Designing a minibinder for a flavin reductase-like protein

The target is a flavin reductase-like domain-containing protein from Enterobacterales.

Target sequence: MQAVSKSEFCDAMSQICAAVHIITTAGVAGRGGFTATAVCSLSDSPPSLLVCMRRESAQHDLFKRNGHFCVNALSYAQANLAGVFADKNTEMDKRYASADWQTLRTGSPALKNALLNVDCVLENLHETTTHSIFIGRIVAIEKWQSRHSLVYFDRAYRYVKKIDAAIA

Starting binder sequence: SRLERIVREFKEIQKDSGPEEAKQLVRSYLQKAVSKGDYELLEEAIEVARNKLKREDYRALMLKIAGYARDDPRAYRVVLRAALQ

Folding the sequences together gives this model.
């Protein structure tokens, strides 16, 4: 049974609204970071998520060797930053100079004034032919004041805005 | 106009998410302008920063953007001059 074409796949995926993140690490292997939409919660027992990464990426080995990473969900105000961390022609030092960073628990860079930071220890790695699935156990979380989640939908950056919390 | 749109976005973000996120929006426009060599956008974003940010935040932001623009002499001069105002 033959798979759909690459064109059909890309067209279909463009119709799935996806939150935009920057995945970051720093440690013994160096500092890395890339823009991603392939992030999914996995379990609450233990609290865990997954991130997909292309195996041929220069950063793949960095994340594997460091053994930890932070998932930084972006606010709408950070749309340009998403572009910076997606641009293969932008050196890592230039990427990091585009924003302000802190750390939480693992030492992975955590983006200040994001929507959310989810700091993870790499628990498992599952390789496919072209991509690896990095499974992260969540060890720290920071939530910020932003009310505008950055999403990618219909081939464009857009946003989803929070509604005021229900009054208790 | 583009400038009017940026001002509108700034006000909405500031109202909904506070002054730090609104400042981040302006930083994003400044960095985009430098990266693309869009000097008209650069001047527009500087004007928004000058008119909307506290003096201390404006100066700090301009100095950061000057460092970001190091490899573009035209952008560097524009931003550095703005930082001294």
């Amino acid at each position: 049974m033959q798979a759909v074409s690459k064109s059909e796949f890309c067209d279909a995926m463009s119709q799935i609204c996806a939150a935009v993140h920057i995945i970051t690490t720093a440690g013994v292997a160096g500092r890395g970071g890339f823009t991603a939409t392939a992030v999914c919660s996995l379990s609450d027992s233990p609290p865990s998520l997954l991130v997909c990464m292309r195996r041929e990426s220069a950063q793949h080995d960095l994340f594997k060797r460091n053994g930890h990473f932070c998932v930084n969900a972006l606010s709408y105000a950070q749309a340009n930053l998403a572009g910076v961390f997606a641009d293969k022609n932008t050196e890592m030092d230039k990427r990091y100079a585009s924003a302000d960073w802190q750390t939480l628990r693992t030492g992975s860079p955590a983006l200040k004034n994001a929507l959310l930071n989810v700091d993870c220890v790499l628990e498992n790695l599952h390789e496919t032919t072209t991509h690896s699935i990095f499974i992260g156990r969540i060890v720290a979380i920071e939530k910020w004041q932003s009310r505008h989640s950055l999403v990618y939908f219909d081939r464009a950056y857009r946003y989803v805005k929070k509604i005021d919390a229900a009054i208790a | 106009s583009r400038l009017e749109r940026i001002v509108r976005e700034f006000k909405e973000i500031q109202k909904d998410s506070g002054p730090e996120e609104a400042k981040q929006l302006v930083r994003s426009y400044l960095q985009k302008a430098v990266s693309k060599g869009d000097y008209e956008l650069l001047e527009e974003a500087i004007e928004v920063a000058r008119n909307k940010l506290k003096r201390e935040d404006y100066r700090a932001l301009m100095l950061k953007i000057a460092g970001y623009a190091r490899d573009d002499p035209r952008a560097y001069r524009v931003v550095l001059r703005a930082a001294l105002q």

All structures and binding effects here are computed predictions, and none comes from an experiment.

1. The starting binder is the current lead. Its E12, on helix 1, grazes target H148, Y159 and K161, and its S28, on helix 2, grazes target A77 and N80. How does E12D/S28L compare? Result: The mutant is a poorer predicted binder, with no reliable placement on the target. Leucine may be too bulky for position 28, though the shorter acid at 12 could also contribute.

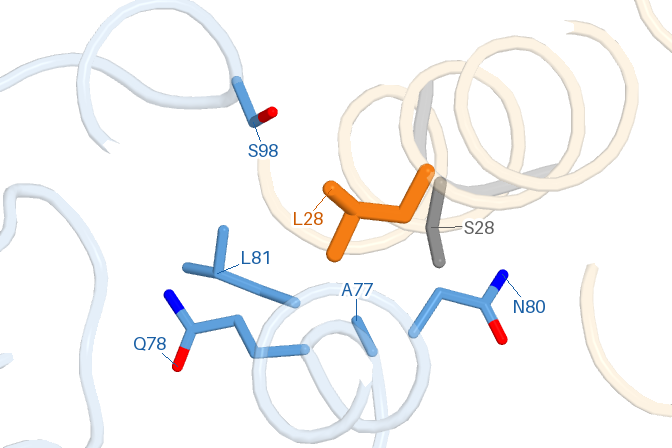
S28L is shown near target A77, N80 and L81, with the old side chain gray, the new one orange and target residues blue. The close-ups each come from a single predicted structure, whose polar contacts are dashed; the text goes by what most predictions agree on, which may be fewer bonds.

2. On binder helix 2, L25 rests against target A77. Binder R27 hydrogen-bonds to the backbone of target A97, packs against A99 and forms a salt bridge with D100. What does L25I/R27L do? Result: It brings a predicted loss, and the binding position becomes uncertain. Leucine cannot make arginine's polar contacts, and isoleucine branches closer to the backbone than leucine, so either change could disturb the fit.

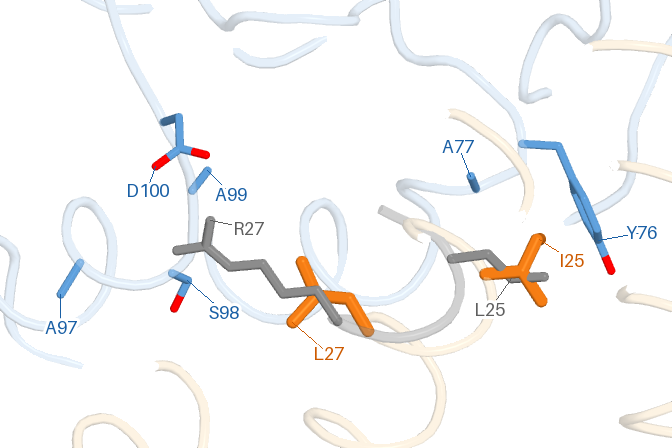
L25I and R27L appear with target A77, A97, A99 and D100.

3. Binder R27 reaches target A97, A99 and D100, while K32, further along helix 2, only brushes target N80. How does R27I/K32R fare? Result: This is a poorer predicted binder that finds no dependable pose. Position 32 keeps its charge, so a plausible cost is that isoleucine gives up the contacts at 27 without replacing them.

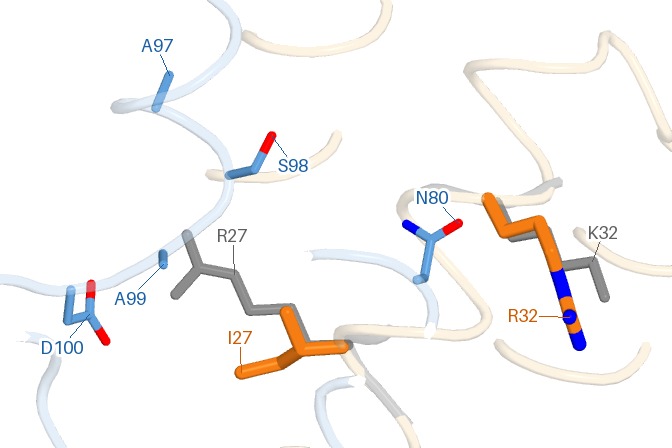
R27I and K32R are overlaid on the current lead's pose beside target N80, A97 and D100.

4. Binder D16, on helix 1, lies against target H148 and forms a salt bridge with K161. Binder K64, on helix 4, forms another with target D100. What follows from D16S/K64I? Result: A predicted loss follows, with no clear docking position. Neither new side chain is charged, so both ion pairs become impossible, but their separate worth is unknown.

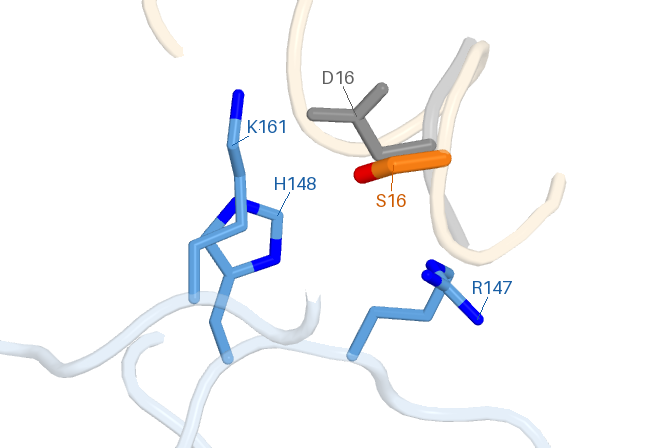
D16S is shown with target R147, H148 and K161.

5. On binder helix 1, E12 sits at the fringe of target H148, Y159 and K161, and S17 hydrogen-bonds to target H148 and the R147 backbone. Does E12R/S17V help or hurt? Result: The mutant is a poorer predicted binder, and its placement is unresolved. Valine lacks serine's hydroxyl, and arginine brings positive charge near target K161. Either might unsettle this patch.

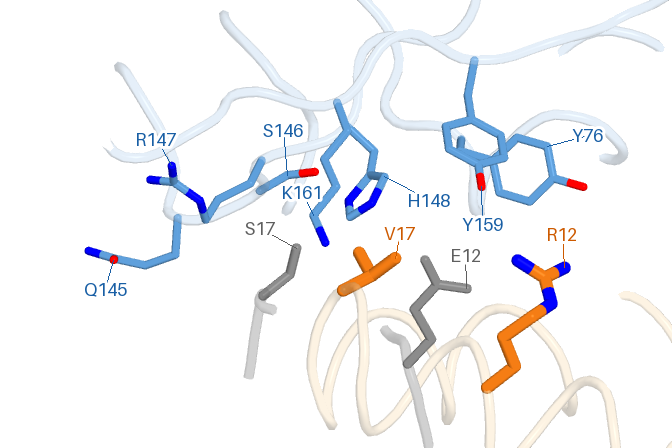
E12R and S17V appear with target R147, H148, Y159 and K161.

6. Early in binder helix 2, E20 just reaches target N113, while E21 hydrogen-bonds to target S75 and S146 and leans on A77. What is the effect of E20R/E21R? Result: The effect is a predicted loss, without a trustworthy pose. Glutamate can accept hydrogen bonds from serine hydroxyls, whereas arginine's side chain is a donor, which may make it a poor substitute at 21.

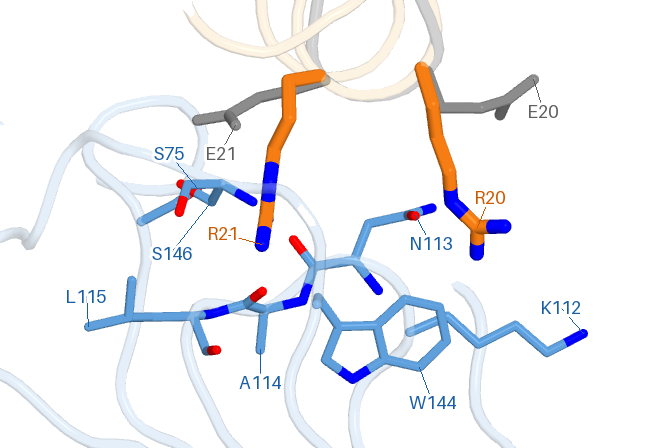
E20R and E21R are overlaid on the current lead's pose near target S75, N113 and S146.

7. Binder E9, on helix 1, has slight contact with target Y76. Binder Q31, on helix 2, packs against target S98 and hydrogen-bonds to its backbone. How does E9S/Q31E compare? Result: It is a poorer predicted binder with no settled position. A charge pressed against target S98 may be costly to strip of water, although the change at 9 cannot be excluded.

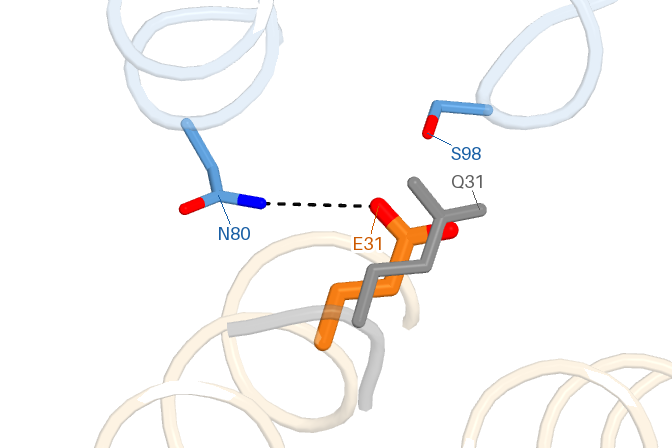
Q31E is shown beside target N80 and S98.

8. Binder E9 and E20 make only glancing contact, with target Y76 and N113 respectively. What happens with E9A/E20R? Result: The pair gives a predicted loss, and the complex cannot be modelled reliably. Such faint contacts do not explain the outcome.

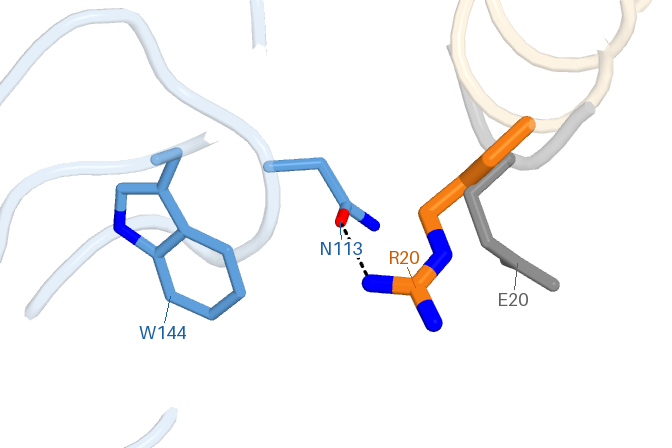
E20R appears with target N113 and W144.

9. Binder E21 bonds to target S75 and S146 and touches A77, while binder S28 skims target A77 and N80. How does E21R/S28V do? Result: A poorer predicted binder emerges, again without a credible pose. Both mutants carrying E21R lose, as do both that enlarge position 28. Lost hydrogen bonds and crowding are each possible, since neither change is tested alone.

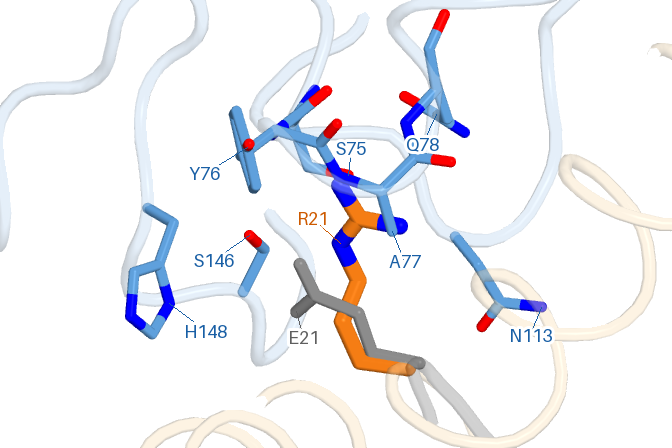
E21R is overlaid on the current lead's pose among target S75, A77 and S146.

10. Binder E21 and L25, one helical turn apart, both touch target A77, and E21 also bonds to target S75 and S146. What comes of E21M/L25A? Result: The outcome is a predicted loss, with the binder's location in doubt. Methionine has no carboxylate for the serines, and alanine offers less packing surface than leucine, so the hold around target A77 probably loosens.

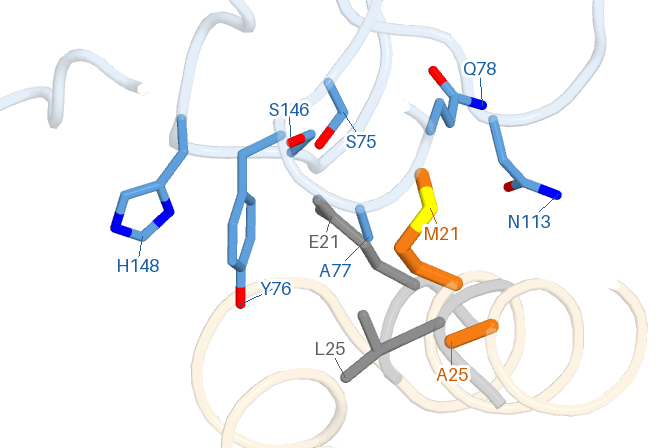
E21M and L25A are shown with target S75, A77 and S146.

11. On binder helix 2, Q24 packs against target Q78 and hydrogen-bonds to it and to the N113 backbone. Binder R27 contacts target A97, A99 and D100. Where does Q24N/R27M stand? Result: It is a poorer predicted binder, lacking a well-defined pose. Asparagine keeps the amide but may fall short of its partners, and methionine may not make up for arginine's contacts.

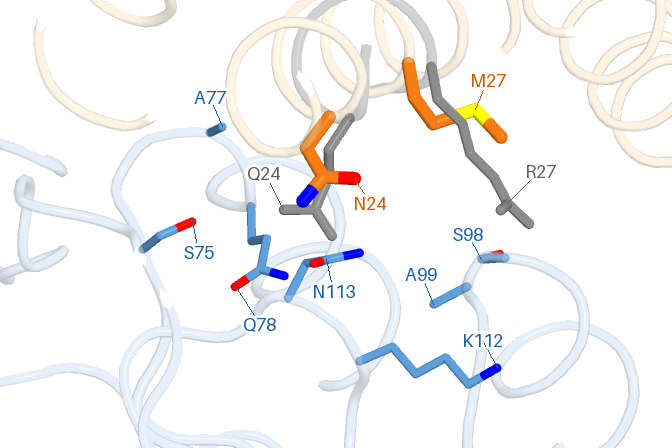
Q24N and R27M appear with target Q78, A99 and N113.

12. Binder Q31 lies against target S98 and bonds to its backbone. Binder I65, on helix 4, has no lasting target contact. What does Q31V/I65V do? Result: It yields a predicted gain and becomes the current lead. V31 keeps the packing on target S98 without the hydrogen bond, and V65 still makes no steady contact. Elsewhere, binder D16 gains a hydrogen bond to target H148, and binder S28 gains hydrogen bonds to target N80. A compact, uncharged residue at 31 may let helix 2 seat better, though V65 could act through the binder's own fold.

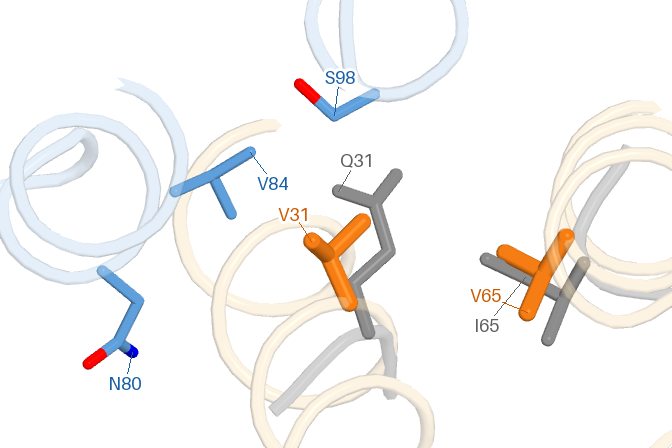
Q31V and I65V are shown with target N80, V84 and S98.

13. In the current lead, Q24 packs against target N113. Binder Y68, on helix 4, lies against target K94, A97 and S98 and makes a backbone hydrogen bond with K94. How does Q24M/Y68L fare? Result: The mutant is a poorer predicted binder. M24 touches target Q78 as well as N113, but L68 retains only A97. The likelier cost is at 68, where leucine covers less of the target helix than the aromatic ring does.

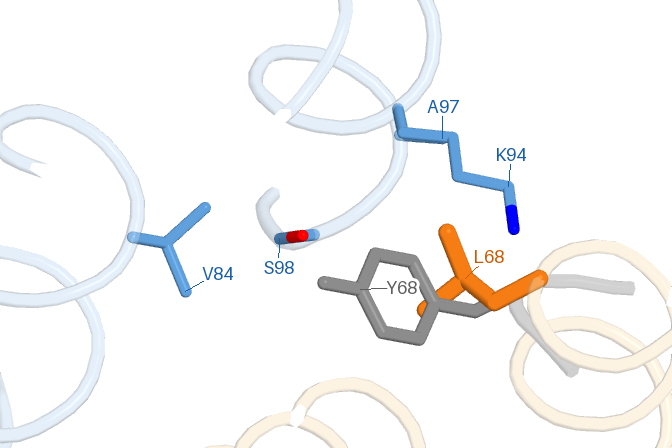
Y68L appears with target K94, A97 and S98.

14. Binder S28 now hydrogen-bonds to target N80 and the A77 backbone, and both it and binder K32 pack against N80. What is the effect of S28A/K32Y? Result: This better predicted binder takes over as the current lead. A28 gives up the hydrogen bonds and rests on target L81, while Y32 spreads across target N80, G83 and V84. Binder E9 gains packing on target Y76, binder I13 shifts from target H148 to A77, and binder K36 forms a salt bridge with target D87. Alanine probably suits a tight spot beside leucine, and glycine's lack of a side chain may leave room for the ring. The two changes share the credit.

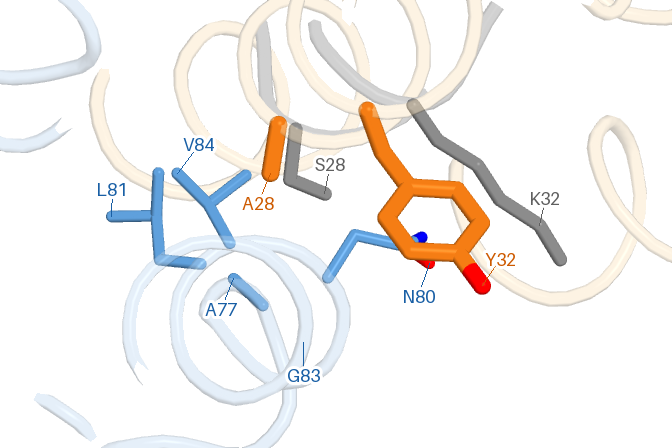
S28A and K32Y are shown with target N80, L81, G83 and V84.

15. Binder Y29, on helix 2, rests on target N80. Binder Y68 covers target K94, A97 and S98, with a backbone hydrogen bond to K94. How does Y29F/Y68E compare? Result: The predicted loss is large, and no convincing pose remains. Phenylalanine removes only a hydroxyl, whereas glutamate replaces a whole ring with a charge. Together with the Y68L mutant, this suggests that position 68 benefits from broad packing, though neither mutant isolates it.

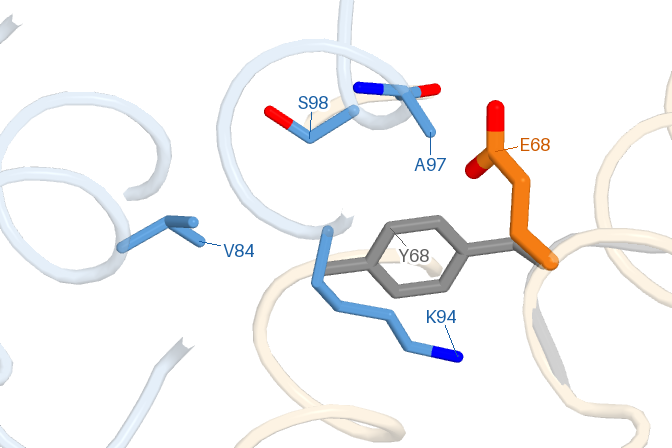
Y68E is overlaid on the current lead's pose near target K94, A97 and S98.

16. Binder R27 bonds to the backbone of target A97 and S98, touches A99 and forms a salt bridge with D100. Binder S35, on helix 2, grazes target V84 and T90. What happens with R27W/S35V? Result: A predicted gain makes this the current lead. W27 packs against target S98 and bonds to its backbone, and V35 packs against target V84, D87 and T90. The salt bridge from 27 is gone, as is binder E21's bond to target S75. Unlike leucine, isoleucine and methionine, tryptophan keeps a side-chain hydrogen-bond donor, which may matter here. However, the gain could also come from valine's added nonpolar contact.

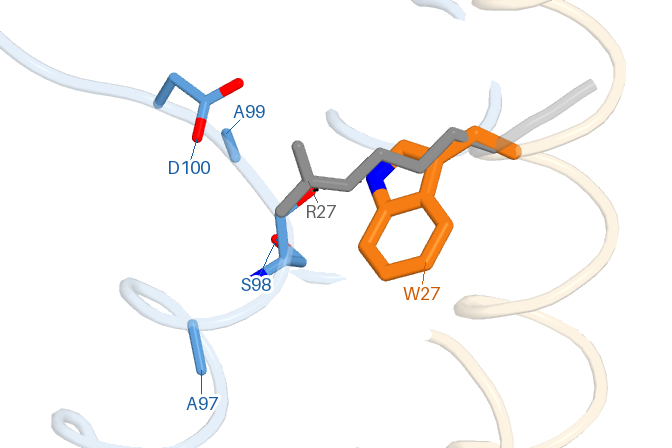
R27W appears with target A97, S98, A99 and D100.

The best design overall carries R27W/S28A/Q31V/K32Y/S35V/I65V. It is a far better predicted binder than the start, and its interface is modelled with confidence.

Final binder sequence: SRLERIVREFKEIQKDSGPEEAKQLVWAYLVYAVVKGDYELLEEAIEVARNKLKREDYRALMLKVAGYARDDPRAYRVVLRAALQ

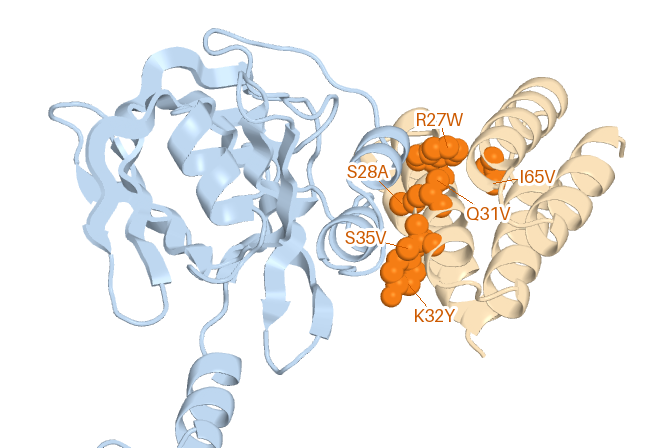
The whole final complex is shown with the target pale blue, the binder pale orange and the changed side chains as orange spheres.

The predictions favor a binder whose helix 2 lays a largely nonpolar face against this target. That means small A28 at target N80 and L81, compact V31 at target S98, aromatic Y32 over target G83 and V84, and V35 at target V84, D87 and T90. Binder W27 adds a ring and a hydrogen bond at target S98, while binder L25 and Y29 pack on target A77 and N80. From helix 4, Y68 supplies a broad aromatic surface against target K94, A97 and S98.

Around this face, the predictions favor keeping polar partners. Binder E9 and E12 bond to target Y76 and Y159, binder S17 to target H148, binder E21 to target S146 and binder Q24 to target Q78. Salt bridges join binder D16, K36 and D71 to target K161, D87 and K94, respectively.

The predictions disfavor losing the ring at binder position 68, enlarging 28 to valine or leucine, placing an acid at 31, using an aliphatic residue or methionine at 27, and stripping the polar groups or acidic charges from 16, 17 and 21. Because every mutant combines two changes, these preferences at single positions remain inferences.